# Minibinder variants against a glutaredoxin domain-containing protein

The target was a glutaredoxin domain-containing protein from Bacillaceae.

Target sequence: MSGKNVVVYISENNSQCKKLMNEMDKWDISYDTKNVTQNTEYMKELQDQGIYGTPATFIEDTREVILGFQKSKIKYALGINSVNFSEFGSSYYNENY

Starting binder: MTEEEVRRHVNFVIRKAGNKARLLSATQESEDSFRAVARLRPGLDARELARESHELLTKRVPKYNVVARVIEDPKDPSIFSVELLLRLPN

Folding the sequences together gives this model.
């Protein structure tokens, strides 16, 4: 299973950060954390993008930033728990082109 | 908490931060979460408002986790807005 490059900015003593990491661990995906409490350069990185507060999840492939503990949005962006991919057959690849 | 209460909290914060924006919406997105968007008045610094709003709103509603972001205005991408996400931790 190749994981997407996922980075989560977190702060210490933030229950939403703890909850998010717990859920991501359950999802068995690889992710990195950037602890803004321990390193002010991580806080600056976030603020340079106009974001204030944690958690904030960055997903490489979408270039999307998901703010806060938005479990469903993160799962969708990562393709986790996709129920079925068979839409009108598994061999249709360029159907609408 | 209700959408009307969120509107009052965010408007209070906007006034305390110098009336740099006008509140466009406050919407309940789930049982425990709200999203508010405020349009920045012309010529002002969106990042400064986002920073100030995050700080002040966090103090105002300490039971909620607050995250703020500068975004393009939903209706006019040449204008910036501040998006505020509030979520009650369980």
């Amino acid at each position: 299973m190749s994981g997407k490059n996922v980075v989560v900015y977190i702060s210490e003593n933030n229950s939403q950060c703890k909850k998010l990491m717990n859920e991501m661990d359950k999802w068995d995906i690889s992710y990195d954390t950037k602890n803004v409490t321990q390193n002010t350069e991580y806080m600056k990185e976030l603020q340079d993008q106009g974001i204030y507060g944690t958690p904030a999840t960055f997903i490489e492939d979408t270039r999307e930033v998901i703010l806060g503990f938005q479990k469903s949005k993160i799962k969708y962006a990562l393709g986790i728990n996709s129920v079925n991919f068979s839409e009108f057959g598994s061999s249709y690849y360029n159907e609408n082109y | 908490m209700t959408e009307e209460e969120v509107r009052r909290h965010v408007n209070f914060v906007i006034r305390k931060a110098g009336n740099k924006a006008r509140l466009l919406s406050a919407t309940q997105e789930s049982e425990d979460s709200f999203r508010a968007v405020a349009r920045l008045r012309p010529g002002l610094d969106a990042r400064e408002l986002a920073r100030e709003s995050h700080e002040l709103l966090t103090k105002r509603v300490p039971k909620y986790n607050v995250v703020a972001r500068v975004i393009e205005d939903p209706k006019d991408p040449s204008i910036f807005s501040v998006e505020l996400l509030l979520r009650l931790p369980n």

All structures and binding effects described here were computed, and none were measured.

## 1. V67->I

Binder V67, on strand 3, rested against target G53, T54 and L67. The V67->I mutant was predicted to bind far better than the starting design. Isoleucine touched the same residues, so its extra carbon probably filled the space more completely. This mutant became the template, the best design so far and the base for further mutations.

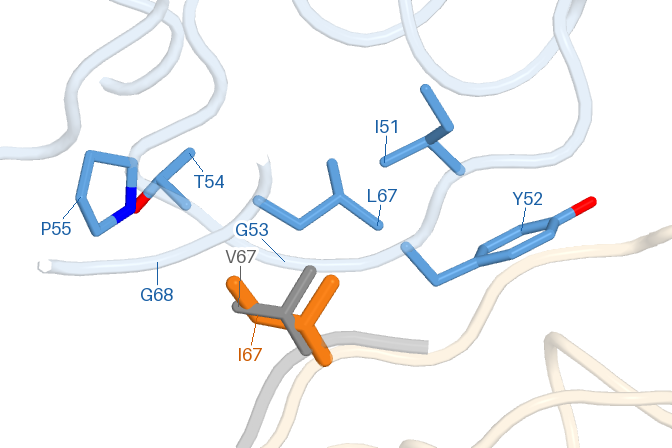
V67->I, with the old side chain gray, the new one orange, and target residues including G53, T54 and L67 blue. These views use one predicted model apiece and draw its polar contacts as dashes; the description keeps to bonds found in a majority of the models.

## 2. A50->G

Binder A50, on helix 2, lay against target Y52. The computed call on A50->G was neutral, and the template was kept. Glycine only grazed the tyrosine, while binder H54 gained a hydrogen bond to the target Y52 backbone. Small adjustments like this may have offset the missing methyl group.

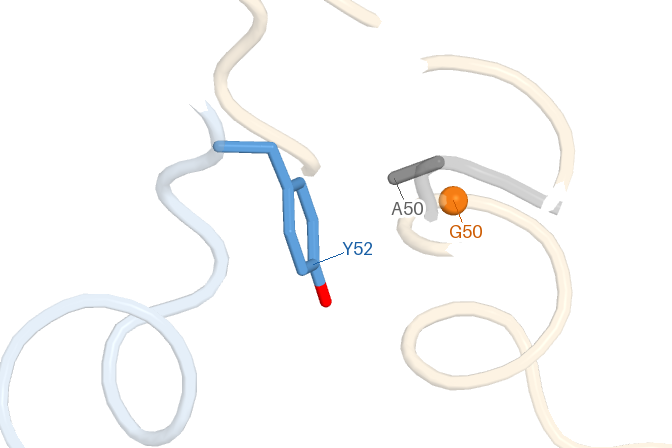
A50->G beside target Y52.

## 3. A68->W

Binder A68, on strand 3, shared a backbone-to-backbone hydrogen bond with target Y52. In the prediction, A68->W looked like a step backward, and it was dropped. Tryptophan kept that bond and added contact with the tyrosine, but binder N65 lost its hydrogen bond to target N14, and binder H54 and V70 lost some packing. The large ring probably disturbed its neighbors.

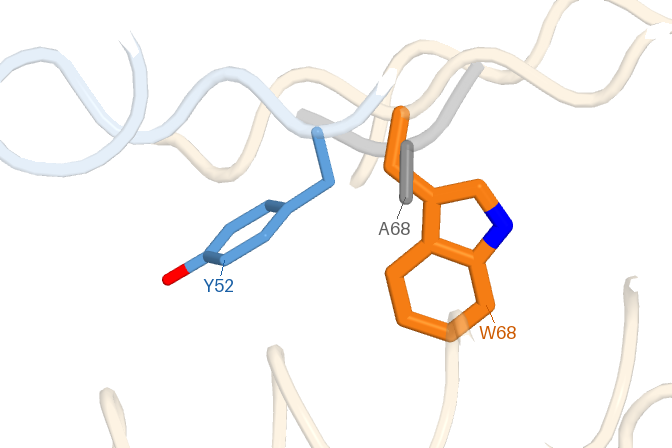
A68->W next to target Y52.

## 4. R47->K and I67->T

Binder R47, on helix 2, touched target D48 and hydrogen-bonded to its backbone, while its own backbone bonded to target Y52. Binder I67 covered target G53, T54 and L67. With R47->K and I67->T introduced, predicted binding became much looser, and the template stayed.

The mutant could not be placed reliably on the target, so there were no contacts to interpret. Shortening the side chain at 67 was a plausible cause, but the two mutations were not separated.

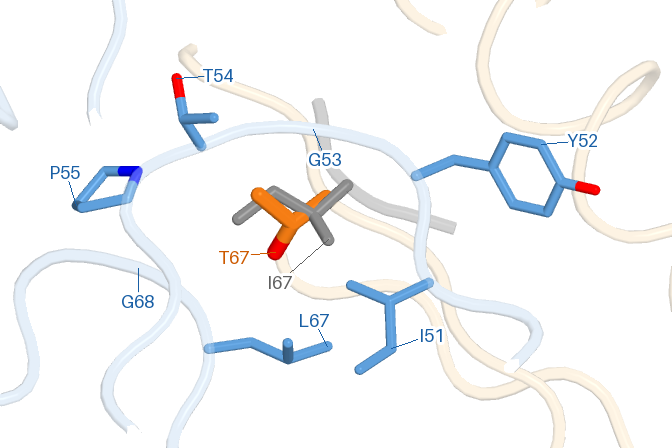
I67->T with target G53, T54, P55 and L67.

## 5. R69->E

Binder R69, on strand 3, lay across target I51 and L67. Given R69->E, the mutant was expected to fall far short of the template, and it was set aside. The binder adopted a different pose, with E69 hydrogen-bonding to target S11 and touching target M43. The charge reversal may have tipped this particular sequence toward another arrangement.

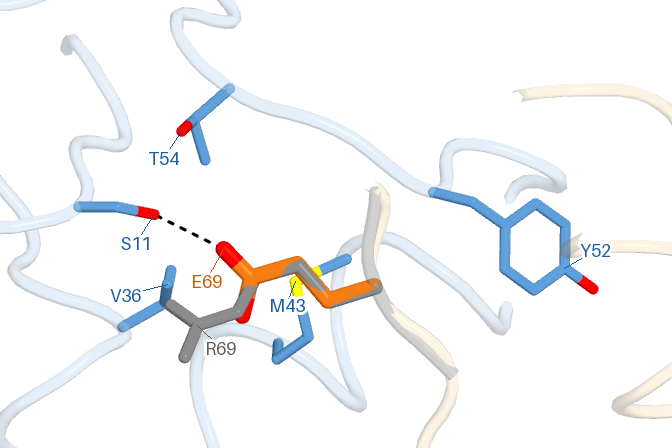
R69->E with target S11 and M43, the old binder overlaid on the mutant's pose.

## 6. N65->L and V66->L

On strand 3, binder N65 hydrogen-bonded to target N14, Q16 and the T54 backbone, while binder V66 only brushed target Y52 and G53. The N65->L, V66->L mutant was modelled as engaging the target far less strongly than the template, and it was not kept.

No dependable pose emerged. A leucine side chain cannot make asparagine's hydrogen bonds, which suggested a cause, although V66->L could also have contributed.

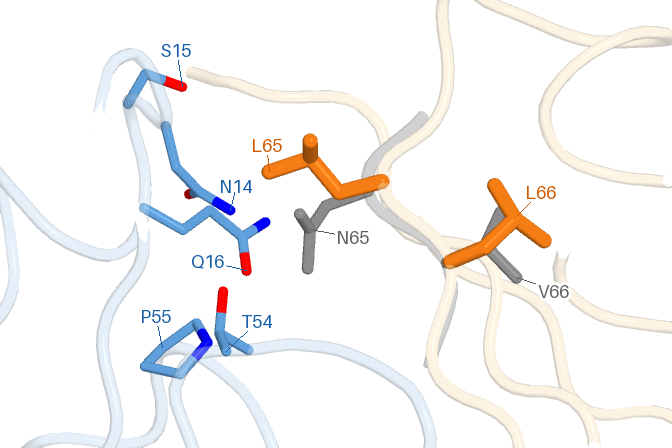
N65->L and V66->L with target N14, Q16 and T54.

## 7. A50->R

The methyl group of binder A50 sat against target Y52. The A50->R mutant was predicted to bind far worse, so alanine stayed. Its position on the target was too uncertain to assign contacts. Since glycine had been tolerated, a long, charged side chain probably could not be accommodated beside the tyrosine.

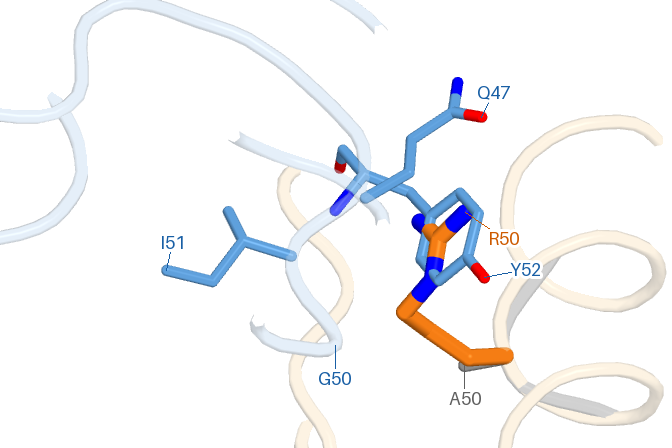
A50->R overlaid on the earlier design's pose, with target Q47, G50, I51 and Y52.

## 8. R51->V and R69->E

Binder R51, on helix 2, leaned on target Y52, and binder R69 on target I51 and L67. The computed verdict on R51->V with R69->E was unfavorable, and neither was adopted.

Both new side chains kept the old partners, but the binder R47 backbone lost its hydrogen bond to target Y52. The setback was smaller than with R69->E alone, and glutamate could evidently occupy the original site.

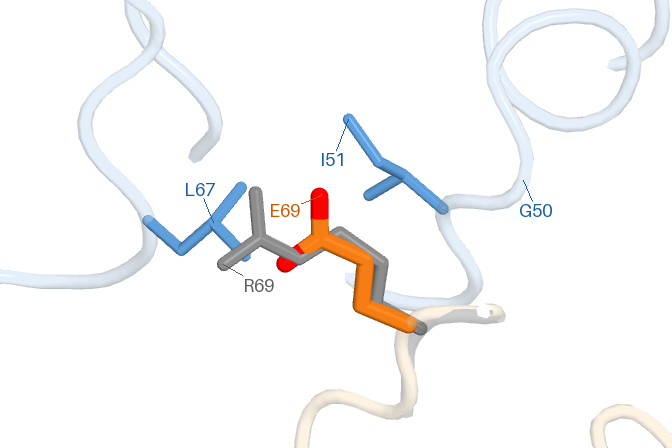
R69->E with target G50, I51 and L67, the old binder overlaid on the mutant's pose.

## 9. R47->K and R87->Q

Binder R47 bonded to target D48 and Y52. Binder R87, on strand 4, touched target Q16 and F69 and hydrogen-bonded to both. In the prediction, R47->K with R87->Q looked like an improvement, and the pair entered the template.

K47 kept both hydrogen bonds and shifted its packing from target D48 to G50. Q87 kept the bond to the target F69 backbone, left target Q16 and touched target G68 and F69. Binder I67 also reached target P55. The smaller side chains may have allowed closer seating, though neither could be credited alone.

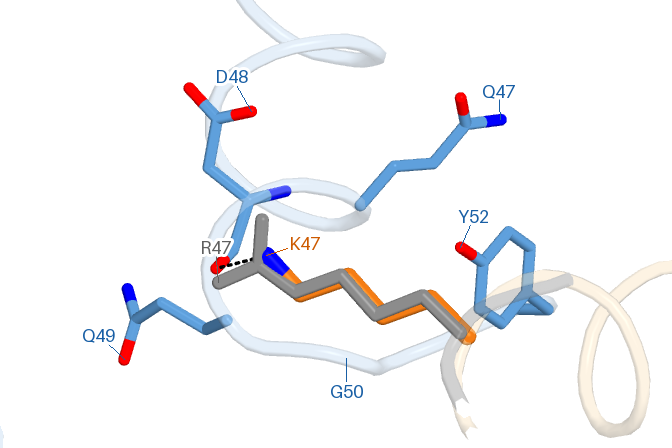
R47->K with target D48, G50 and Y52.

## 10. A50->I and I67->V

Binder A50 touched target Y52, and binder I67 now spanned target G53, T54, P55 and L67. Introducing A50->I and I67->V gave looser predicted binding, so the template was retained.

I50 still met the tyrosine, but V67 did not reach target P55, and binder K47 lost its backbone bond to target Y52. This agreed with the earlier preference for isoleucine over valine at 67, although added bulk at 50 may have shared the blame.

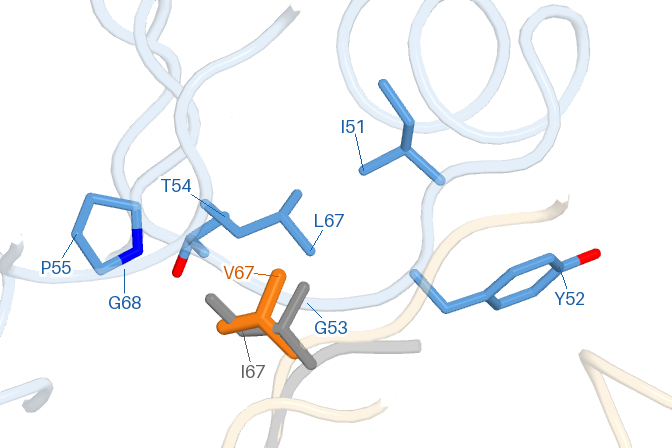
I67->V with target G53, T54, P55 and L67.

## 11. I67->N

Binder I67 sat between the target G53 to P55 loop and target L67. Given I67->N, the mutant was expected to roughly equal the template, which stayed in place.

Asparagine touched target G53 and L67 and hydrogen-bonded to the target T54 backbone, perhaps compensating for lost nonpolar contact. Elsewhere, binder R35 gained a bond to target Q70 but approached the similarly charged target K73.

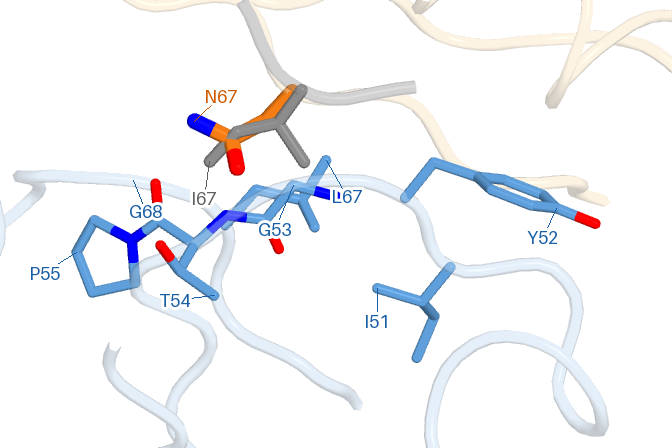
I67->N with target G53, T54 and L67.

## 12. A68->W

In the updated template, binder A68 still paired its backbone with that of target Y52. The A68->W mutant was computed to engage the target less strongly and was discarded. Tryptophan again added contact with the tyrosine, while binder K47, H54 and I67 lost their packing on target G50, G53 and P55, respectively. As in mutant 3, its bulk seemed to cost more than it added.

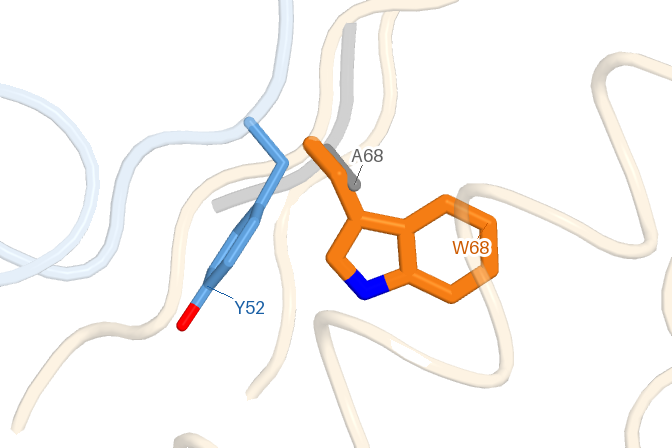
A68->W alongside target Y52.

## 13. R69->Q

Binder R69 rested on target I51 and L67. The R69->Q mutant was predicted to bind about equally well, leaving the template unchanged. Glutamine touched the same nonpolar pair, suggesting that this contact relied on the side chain's carbon stem more than its charge.

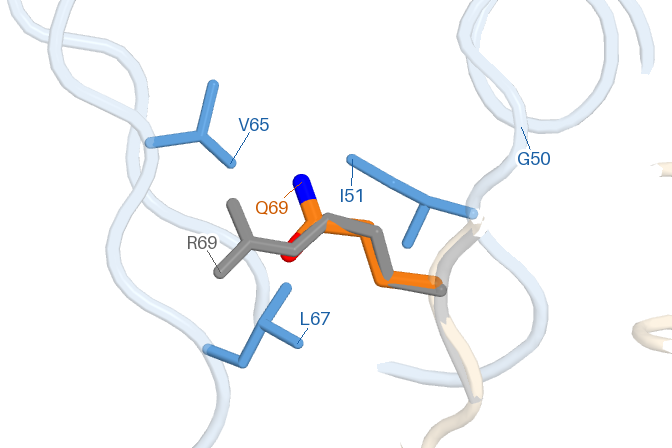
R69->Q with target I51, V65 and L67.

## 14. R69->E

Binder R69, against target I51 and L67, had its charge reversed again, now alongside binder K47 and Q87. The computed call on R69->E was neutral, and arginine was kept.

Glutamate preserved both contacts, and nothing shifted elsewhere. The penalty seen in mutant 5 therefore appeared to depend on the rest of the binder sequence, for reasons the contacts did not reveal.

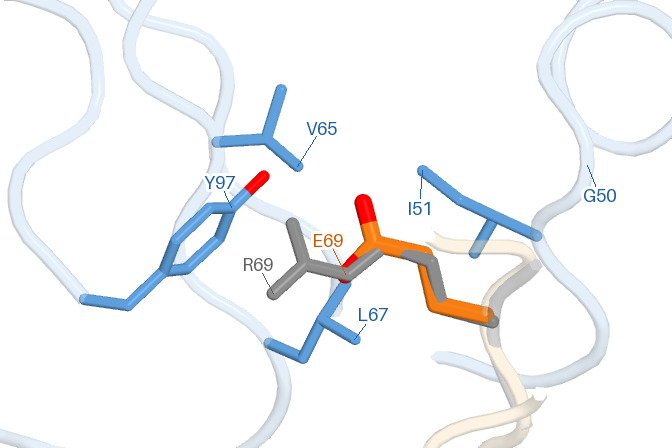
R69->E with target I51, V65, L67 and Y97.

## 15. P89->I

Binder P89, in the loop after strand 4, touched target Q16. As modelled, P89->I looked like a step forward, and it became the template. Isoleucine only skimmed target S15 and Q16, so its contacts did not explain the gain. Removing proline's ring may have let the end of the chain settle more comfortably.

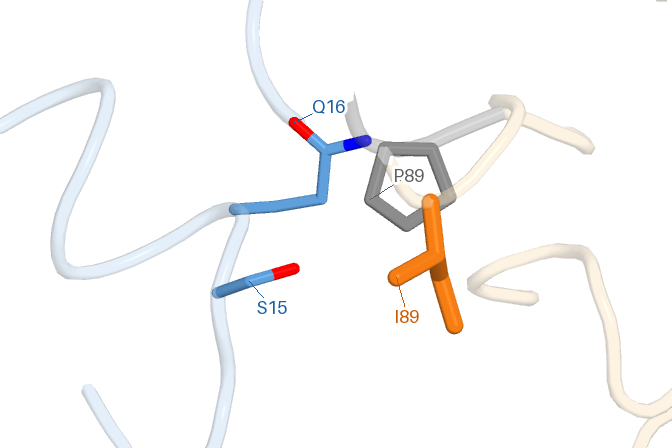
P89->I with target S15 and Q16.

## 16. A68->V

Binder A68 met target Y52 through their backbones. With A68->V introduced, predicted binding held about steady, and alanine remained in the template. Valine kept the hydrogen bond and added no contacts. The site apparently had room for a modest side chain, unlike tryptophan, but drew no benefit from it.

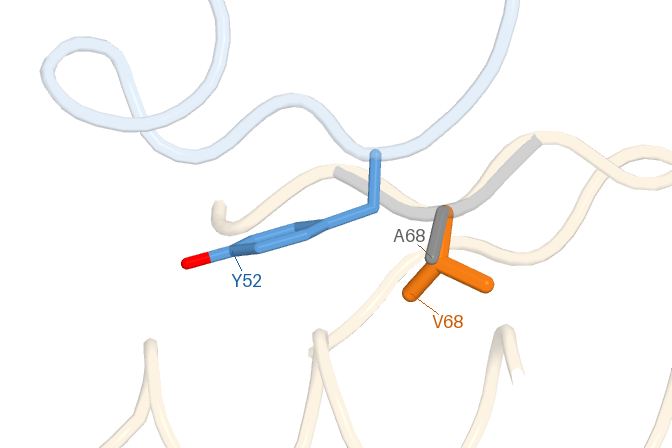
A68->V beside target Y52.

## 17. R69->H and L85->H

Binder R69 touched target I51 and L67, and binder L85, on strand 4, also met target L67. Given R69->H and L85->H, the mutant was expected to roughly match the template, and it was not carried forward.

H69 kept both partners, while H85 made only faint contact with target L67. Binder K47, I67 and Q87 each lost a little packing. Those contacts may have been dispensable, or the two mutations may have offset each other.

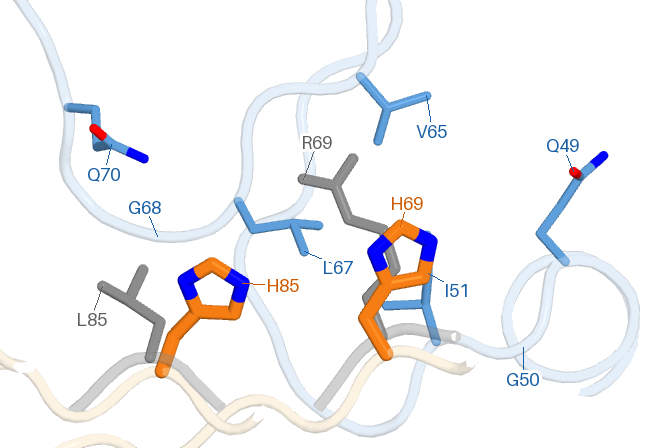
R69->H and L85->H with target I51, L67 and Q70.

## The best design and what the target favored

Mutant 15 was the best overall, carrying R47->K, V67->I, R87->Q and P89->I. It ranked far above the starting design, and its interface was predicted with confidence.

Final binder: MTEEEVRRHVNFVIRKAGNKARLLSATQESEDSFRAVARLRPGLDAKELARESHELLTKRVPKYNVIARVIEDPKDPSIFSVELLLQLIN

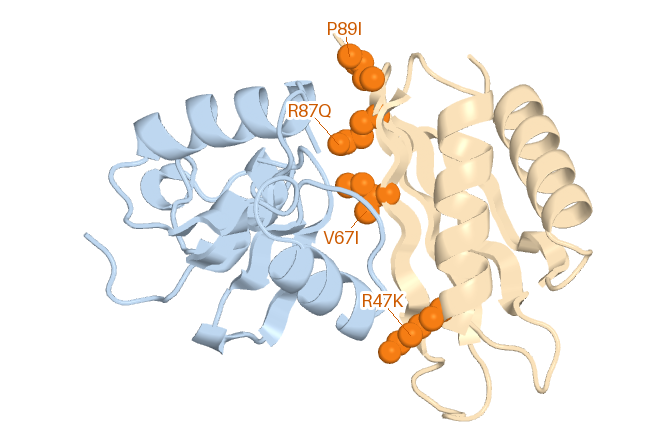
The final complex, with the target pale blue, the binder pale orange and the side chains that differ from the start as orange spheres.

The predictions favored a binder whose strand 3 paired with the target's G50 to T54 loop, through backbone bonds from binder A68 and V70. The clearest side-chain preference was at binder position 67. Isoleucine did far better than valine, and asparagine, with a hydrogen bond to the target backbone, matched isoleucine. Nearby, the amide of binder N65 bonded to target N14 and T54, although its importance was never tested alone.

On helix 2, binder A50, R51 and H54 surrounded target Y52, and position 50 favored a small residue. Binder K47 and Q87, preferred as a pair, offered polar groups to the backbones of target D48 and F69. Isoleucine was favored over proline at binder position 89. Binder position 69 accepted several side chains able to lie across target I51 and L67.

The predictions argued against arginine at binder position 50, tryptophan at 68 and valine at 67. Threonine at 67, isoleucine at 50 and leucines at 65 and 66 were also suspect, though they appeared only in double mutants. Glutamate at 69 called for caution, since it came without a predicted cost only once binder K47 and Q87 were in place.